Designing a minibinder against ribosome-binding factor A

The target is ribosome-binding factor A from an unclassified Acidobacteriota bacterium, a member of a protein family that helps the small ribosomal subunit mature. The sequence used here may cover only one domain.

Target sequence: MRARTHRVERLADLIRQELTELIEYEVKDPRVGLASVTAVDLSENLRRVRVLVRVPGDDPQRETSLVGLEAAEGFLRRELAHRLALRHTPAISFYLDQTQRDEQSEPRPQGSGGRSSGS

The site takes in a helical stretch of the target bearing Glu21, Glu24, Tyr25 and Glu26, the loop that follows it through Pro30, Arg31, Gly33 and Leu34, and a neighbouring patch around Pro56 and Gln61. The binder has 91 residues and faces the site with its first two helices.

Starting binder: MSESYEGLSPREREVLRKFEKLVANFYSYLLFYLPRSKNPEKWAEVVEQFYRGRVRRLAARYSDVISAEELERRFDAEMEKAKRRVAERLQ

Structure prediction before any mutation:
Amino acid sequence: MRARTHRVERLADLIRQELTELIEYEVKDPRVGLASVTAVDLSENLRRVRVLVRVPGDDPQRETSLVGLEAAEGFLRRELAHRLALRHTPAISFYLDQTQRDEQSEPRPQGSGGRSSGS
Amino acid sequence: MSESYEGLSPREREVLRKFEKLVANFYSYLLFYLPRSKNPEKWAEVVEQFYRGRVRRLAARYSDVISAEELERRFDAEMEKAKRRVAERLQ
Repeated sequence: MRARTHRVERLADLIRQELTELIEYEVKDPRVGLASVTAVDLSENLRRVRVLVRVPGDDPQRETSLVGLEAAEGFLRRELAHRLALRHTPAISFYLDQTQRDEQSEPRPQGSGGRSSGS
Repeated sequence: MSESYEGLSPREREVLRKFEKLVANFYSYLLFYLPRSKNPEKWAEVVEQFYRGRVRRLAARYSDVISAEELERRFDAEMEKAKRRVAERLQ
């Protein structure tokens, strides 16, 4: 369990790094240009990867970016396969990253000073 | 090797190639999205800050061959050109 989880986490991090690079430099579709990958969740069987992205702007801009990312899925899978030498490239699903601090499971006291809700 | 003779190392060419891609993407993004934005000036500022962050990260990765100040200065000039060209095409 620990060794397999570590390998999945390591590959997920490599995928996150390569997707960030591809989105920043290699995708020519302007709809994708403001997307920032914030997290990657790779399934244990390596068949699916869920990618959280942050997209600045208003709701039409975010929707347009998701459409562009979905349209680029085939290109991104091909590039991942080449860069990471994958025999089977996972299917990629994109989701908007909603907030910061979602990892907290405890109450969030206002006076602790760790709160930085912008907007 | 002519690239080294001209004073451009392989790493210098790599950073400049990536920089050119960022500039091209910045222009294409503005050209595509500004006519679809209800607040194009505010949106242009958001796009500018976003790409400035990418330029800073690029400069940090290649700090052995280019300073952040120099690359950001070049990006400022390209941003002004891109915004002008986009404004002309959207009139």

All structures and outcomes here are computational predictions, judged at the interface, and none has been measured. Each round is built on, and compared with, the best design so far, called the parent. Swaps are always in the binder.

Round 1 changes phenylalanine 32 to tyrosine, and predicted binding is about the same. Either ring, on the first helix, rests against the target's Pro30 and Arg31, and the added hydroxyl finds no partner. The parent keeps phenylalanine.

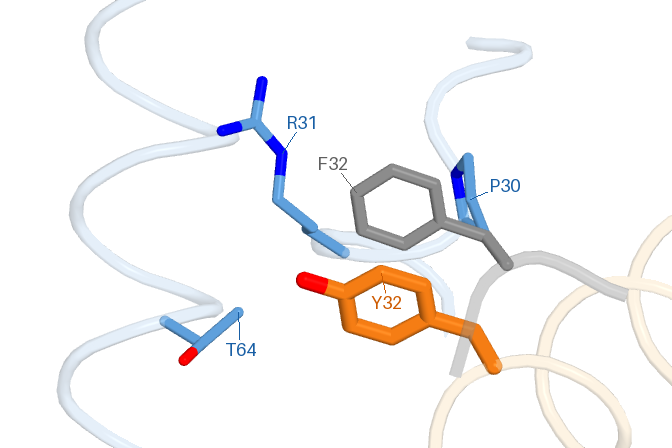
Phenylalanine 32 to tyrosine beside target Pro30 and Arg31, with the old side chain gray, the new one orange and target residues blue. Here and below, any dashes link polar atoms that lie close in one sampled model; only those that persist from model to model count as bonds in the text.

Round 2 combines serine 28 to threonine, phenylalanine 50 to tryptophan and arginine 57 to lysine, and ranks far lower. On the second helix, Trp50 trades packing on the target's Leu34 for a hydrogen bond to its backbone and reaches target Ser36, Arg54 and Pro56. Thr28 sits closer against target Pro30, and Lys57 keeps the salt bridge to target Glu24. However, the binder shifts, and its Lys21 loses a salt bridge to target Glu26. The larger ring may be displacing it, though no swap is isolated.

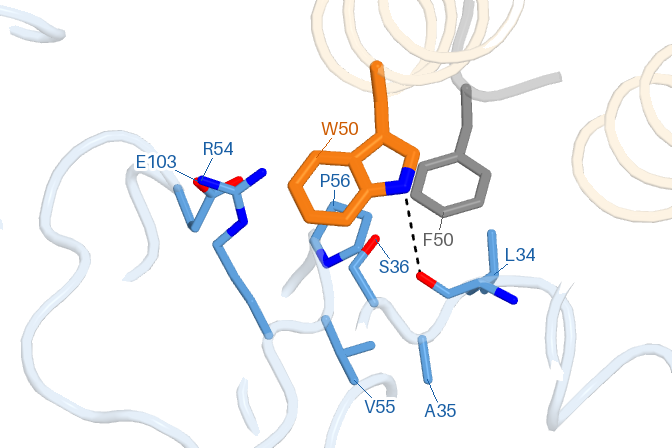
Phenylalanine 50 to tryptophan among target Leu34, Ser36, Arg54 and Pro56.

Round 3 takes phenylalanine 32 to tyrosine, tryptophan 43 to tyrosine and tyrosine 51 to arginine, a set expected to hurt. Trp43, on the second helix, spans the target's Leu34, Pro56, Gly57 and Gln61, whereas Tyr43 meets only Gln61. Arg51 loses the tyrosine's packing on target Leu34 and its hydrogen bond to the Gly33 backbone, and the pose moves. Since Tyr32 is neutral alone, the other swaps are the likelier causes.

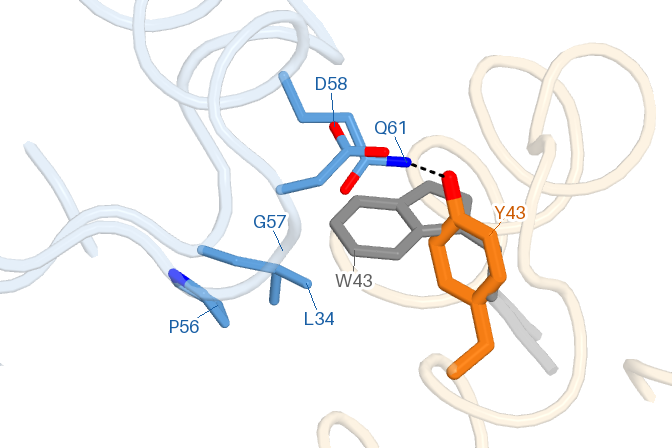
Tryptophan 43 to tyrosine near target Leu34, Pro56 and Gln61.

In round 4, leucine 58 to methionine ranks lower. The leucine, on the second helix, only grazes the target's Tyr25, while methionine lies against it. That added contact does not explain the loss.

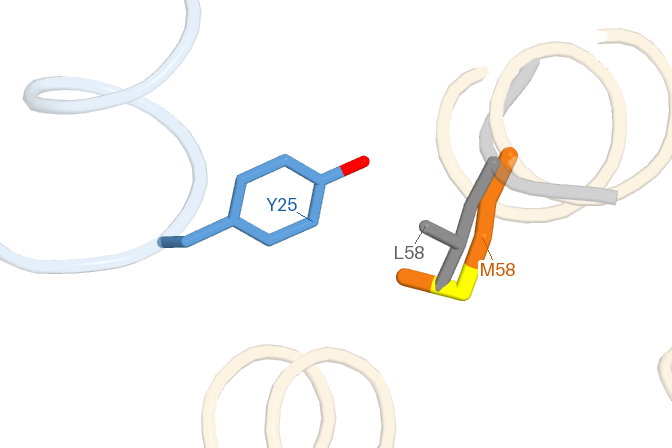
Leucine 58 to methionine beside target Tyr25, with the old binder laid onto the new pose.

Round 5 brings asparagine 25 to aspartate, phenylalanine 50 to tyrosine and leucine 58 to isoleucine, and is predicted to impair binding severely. The variant has no reliable placement, so its contacts cannot be read. In the parent, Asn25 hydrogen bonds to the backbone of the target's Glu24. An aspartate would bring negative charge to an acidic stretch, which is one possible cause.

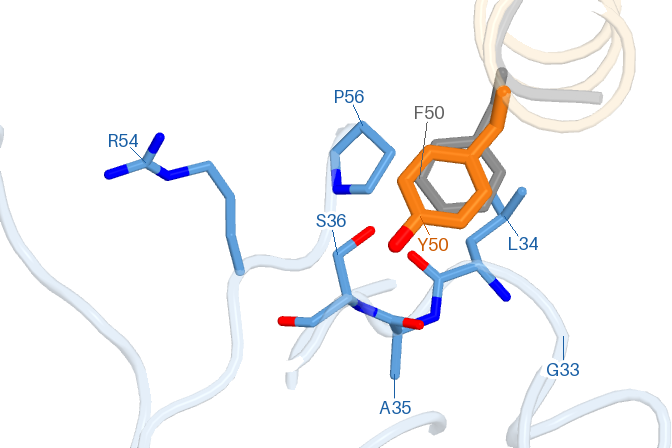
Phenylalanine 50 to tyrosine near target Gly33, Leu34 and Pro56, with the variant laid onto the earlier pose.

Round 6 joins asparagine 25 to aspartate with tryptophan 43 to methionine and phenylalanine 50 to histidine, and ranks much lower. Asp25 loses the backbone hydrogen bond, as might be expected of a side chain that normally cannot donate one. Met43 touches only the target's Gln61, while His50 stays on Leu34 and bonds to the Gly33 backbone. The binder shifts, pulling its Phe32 off target Pro30 and Arg31. The swaps' separate effects are unknown.

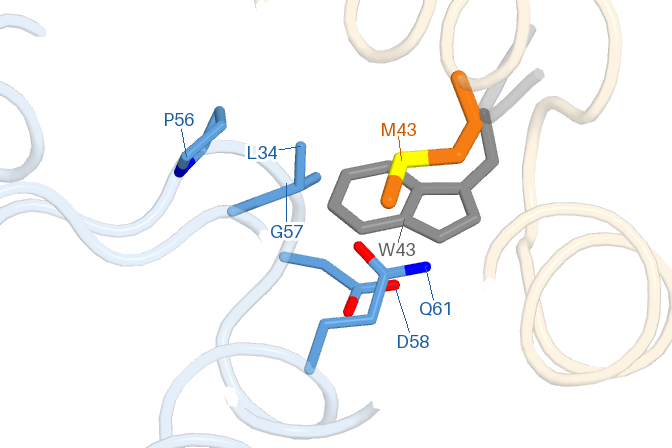
Tryptophan 43 to methionine near target Leu34, Pro56 and Gln61.

Round 7 changes tryptophan 43 to glutamine, which is expected to help. Glutamine gives up the broad ring contact and merely brushes the target from Pro56 to Gln61. The gains are elsewhere: binder Tyr29 now packs against target Gln61 and hydrogen bonds to it, and binder Ser28 settles on target Pro30. Removing the bulky ring may let the first helix seat differently, outweighing losses such as the salt bridge from binder Lys21 to target Glu26. This design becomes the parent.

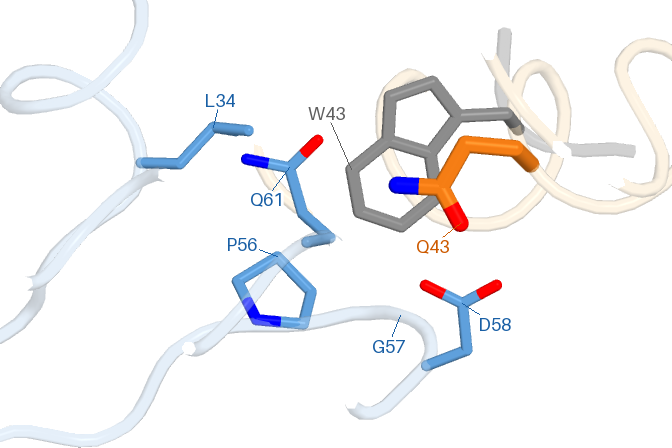
Tryptophan 43 to glutamine beside target Pro56, Gly57, Asp58 and Gln61.

Round 8 makes the swaps phenylalanine 50 to leucine, arginine 54 to serine and arginine 57 to lysine, and ranks lower. The binder's Arg54, on the second helix, forms a salt bridge with target Glu24 and hydrogen bonds to the backbone of Gly33 and Ala35. Serine is too short to replace these. In the shifted pose, Leu50 spreads onto target Arg54 and Val55, and Lys57 adds a bond to the target's Val37 backbone, but these apparently do not compensate.

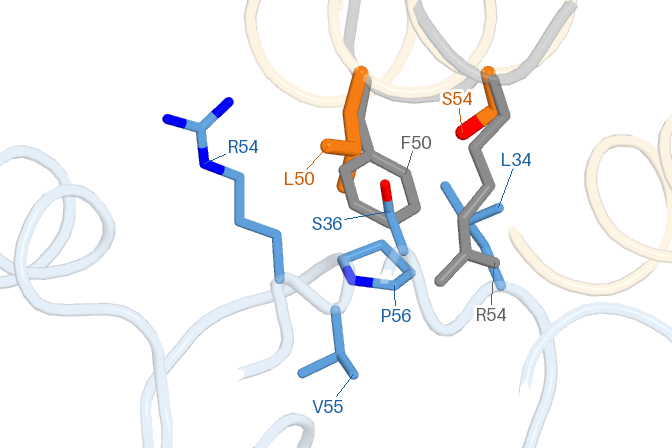
Phenylalanine 50 to leucine and arginine 54 to serine near target Leu34, Ser36 and Pro56, with the old binder laid onto the new pose.

Round 9 tries lysine 18 to glutamine, serine 28 to tyrosine and valine 46 to threonine, which together are expected to hurt badly. The prediction settles on no dependable pose. The parent's Lys18 pairs with the target's Glu21 and lies on Tyr25, while its Ser28 and Val46 touch target Pro30 and Pro56 respectively. Lost charge at 18 or crowding at 28 could be responsible.

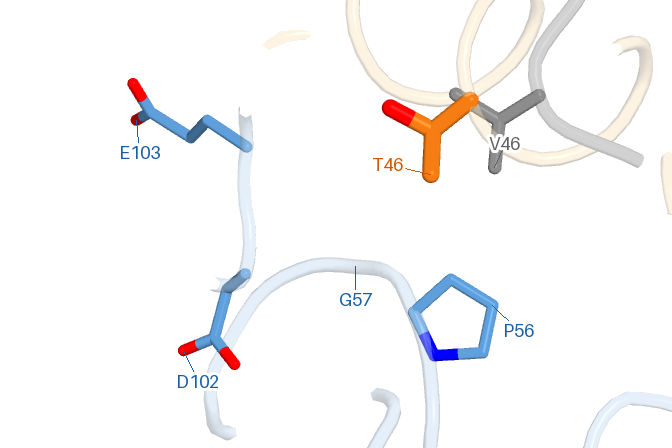
Valine 46 to threonine beside target Pro56 and Gly57.

In round 10, phenylalanine 50 to histidine is predicted to impair binding. Histidine stays on the target's Leu34 and gains a hydrogen bond to its backbone, but lets go of Pro56. Binder Tyr29 also stops packing on target Gln61. This largely nonpolar spot seems better served by a hydrophobic ring.

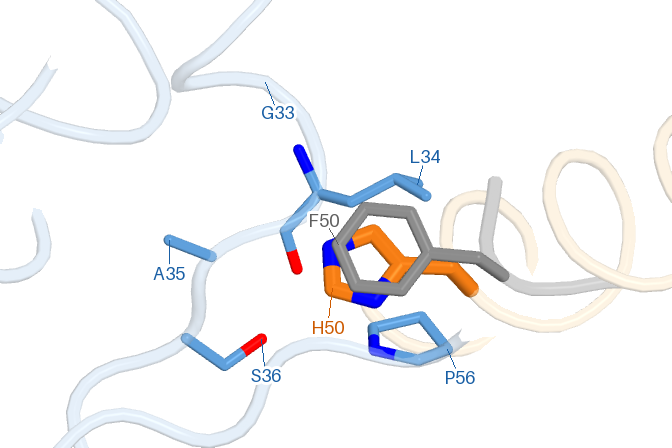
Phenylalanine 50 to histidine near target Gly33, Leu34 and Pro56.

Round 11 changes lysine 18 to glutamine, arginine 57 to glutamine and arginine 61 to threonine, and the design ranks far lower. It cannot be placed with confidence. Each original residue forms a salt bridge, Lys18 and Arg61 with the target's Glu21 and Arg57 with its Glu24. Positive charge facing this acidic helix probably matters collectively.

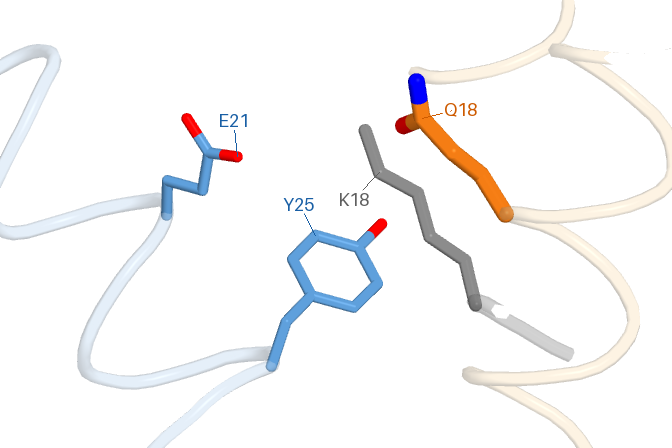
Lysine 18 to glutamine beside target Glu21 and Tyr25.

Round 12 combines glutamate 3 to phenylalanine, valine 46 to aspartate and arginine 54 to histidine, and is predicted to improve binding. Position 3, in a loop, has no lasting contact either way, and Asp46 gives up the valine's contact with target Pro56. His54 loses the arginine's salt bridge and backbone bonds, but packs against the target's Glu24 and Leu34 and hydrogen bonds to Tyr25. The binder moves, bringing its Leu22 onto target Leu34 and its Lys21 back to target Glu26. The swaps all carry forward, though this round cannot divide the credit.

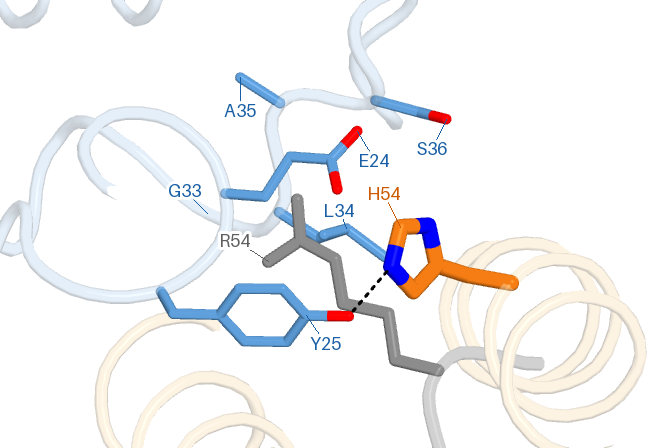
Arginine 54 to histidine among target Glu24, Tyr25, Gly33 and Leu34.

Round 13 returns histidine 54 to arginine and ranks far lower. Arginine recovers its salt bridge to target Glu24 and its bonds to the Gly33 and Ala35 backbone, but binder Leu22 leaves target Leu34 and binder Asn25 leaves target Gly33. This isolates histidine's value in this parent. Its compact ring probably permits a fit of the first helix that is worth more than arginine's own bonds.

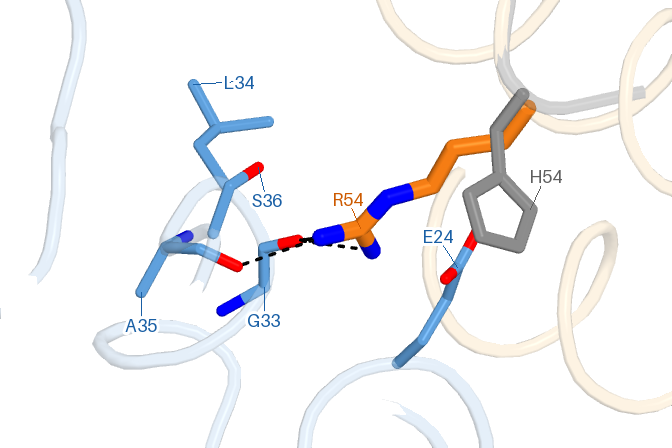
Histidine 54 to arginine near target Glu24, Gly33 and Ala35, with the old binder laid onto the new pose.

Round 14 tests phenylalanine 50 to histidine in the new parent, where it is expected to hurt. Histidine keeps the phenylalanine's contacts with target Leu34, Arg54, Val55 and Pro56 and adds a bond to the Leu34 backbone. The contacts offer little explanation, although burying a polar ring may cost more than that bond returns.

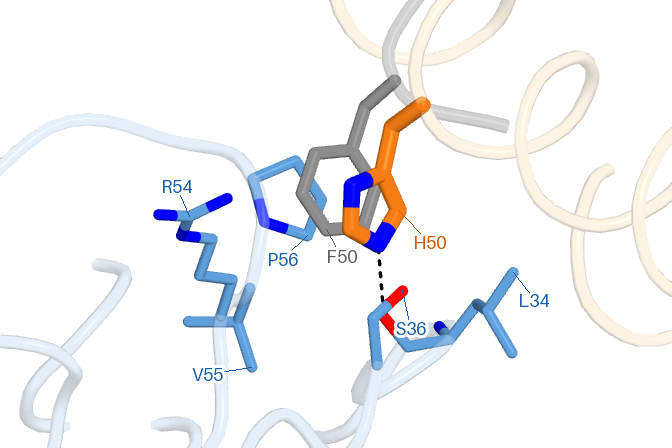
Phenylalanine 50 to histidine among target Leu34, Arg54, Val55 and Pro56.

Round 15 takes leucine 22 to phenylalanine, phenylalanine 50 to leucine and tyrosine 51 to glutamine, and is predicted to impair binding greatly. All of these positions surround the target's Leu34. Phe22 scarcely reaches it or target Tyr25, Leu50 leaves it, and Gln51 still touches it but loses the tyrosine's bond to its backbone. The combined loosening around this leucine is a likely cause.

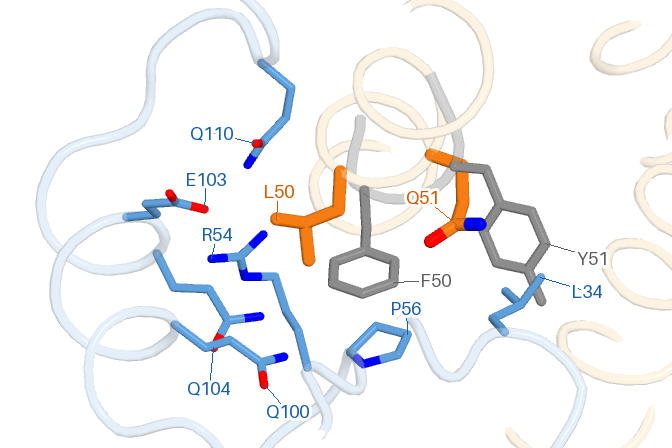
Phenylalanine 50 to leucine and tyrosine 51 to glutamine near target Leu34, Arg54 and Pro56, with the old binder laid onto the new pose.

In round 16, tyrosine 29 to threonine ranks lower. From the first helix, tyrosine lies on the target's Gly33 and reaches across to Pro56, packing on it and hydrogen bonding to its backbone. Threonine keeps only Gly33, and appears too short to link the two loops.

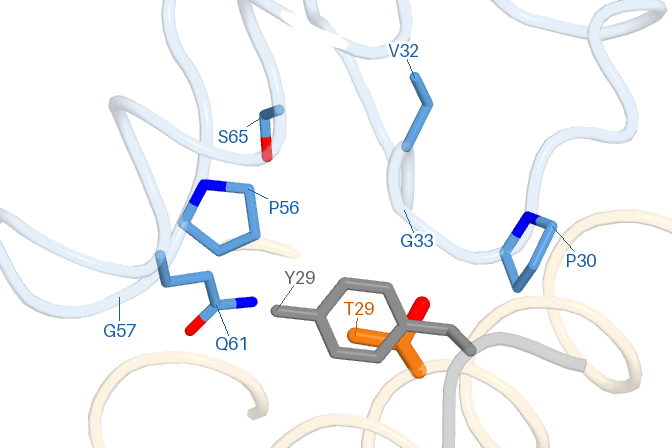
Tyrosine 29 to threonine near target Gly33, Pro56 and Gln61.

Round 17 makes the single swap phenylalanine 50 to leucine, which is expected to hurt considerably. Leucine retains the target's Leu34 and Pro56 but not its Arg54 or Val55, and binder Leu22 also slips off Leu34. Hydrophobicity alone seems insufficient here without the breadth of the ring.

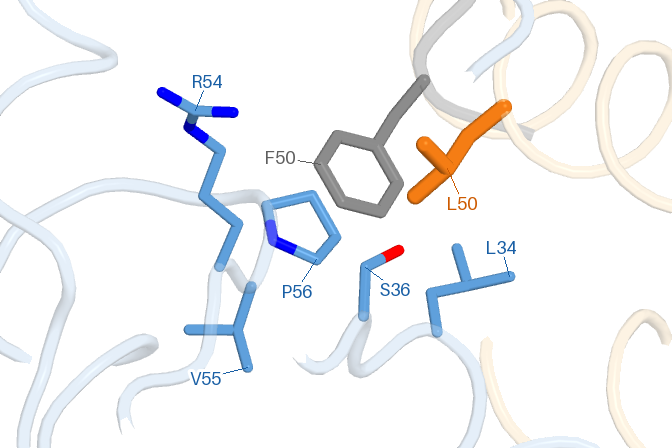
Phenylalanine 50 to leucine among target Leu34, Arg54, Val55 and Pro56.

Round 18 changes leucine 22 to lysine and ranks much lower. Lysine stays on the target's Tyr25 and bonds to the Glu24 backbone, but abandons Leu34, and binder Asn25 loses its bond to the Leu34 backbone. Despite the acidic residues nearby, this first-helix position appears to need a nonpolar side chain.

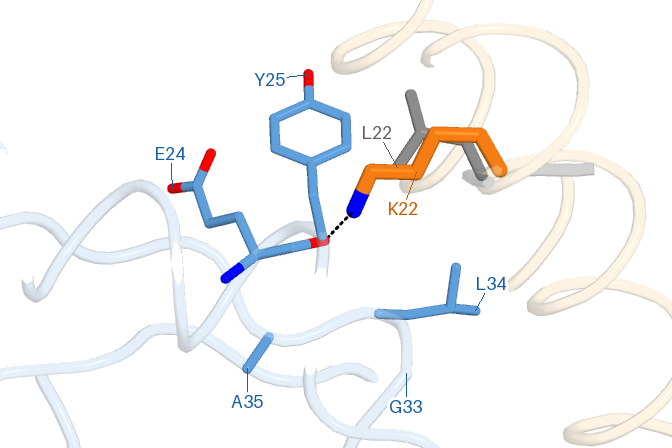
Leucine 22 to lysine near target Glu24, Tyr25 and Leu34.

The best design overall is the one from round 12, which carries Phe3, Gln43, Asp46 and His54. It ranks far higher than the start, and its interface is predicted with confidence.

Final binder: MSFSYEGLSPREREVLRKFEKLVANFYSYLLFYLPRSKNPEKQAEDVEQFYRGHVRRLAARYSDVISAEELERRFDAEMEKAKRRVAERLQ

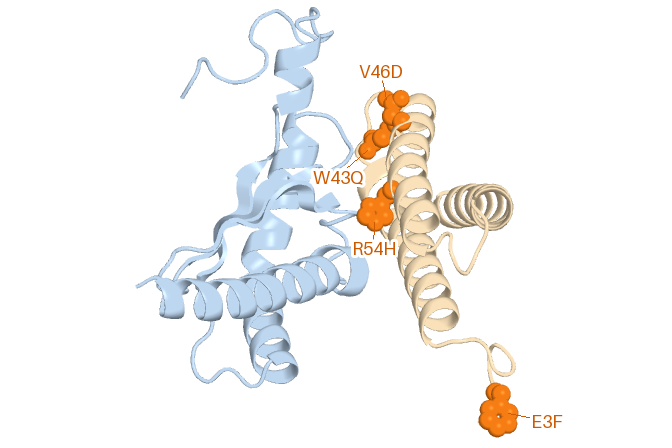
The final complex, with the target pale blue, the binder pale orange and side chains that differ from the start as orange spheres.

The predictions favor a binder that encloses the target's Leu34 with a leucine at 22, a phenylalanine at 50, a tyrosine at 51 and a histidine at 54. Binder Asn25 and Tyr51 hydrogen bond to that leucine's backbone, though both are varied only alongside other swaps. A tyrosine at 29 reaches target Pro56, either phenylalanine or tyrosine at 32 covers target Pro30 and Arg31, and glutamine is preferred to tryptophan at 43, beside target Gln61. Basic residues at 17, 18, 21 and 61 complement the target's Glu21 and Glu26. The benefit of Phe3 and Asp46 is unproven.

The predictions argue against a lysine at 22, a short side chain at 29, histidine or leucine at 50, methionine at 58, arginine at 54 in the final design, and removing several positive charges together. An extra hydrogen bond or salt bridge is not expected to help if it costs the packing around the target's Leu34.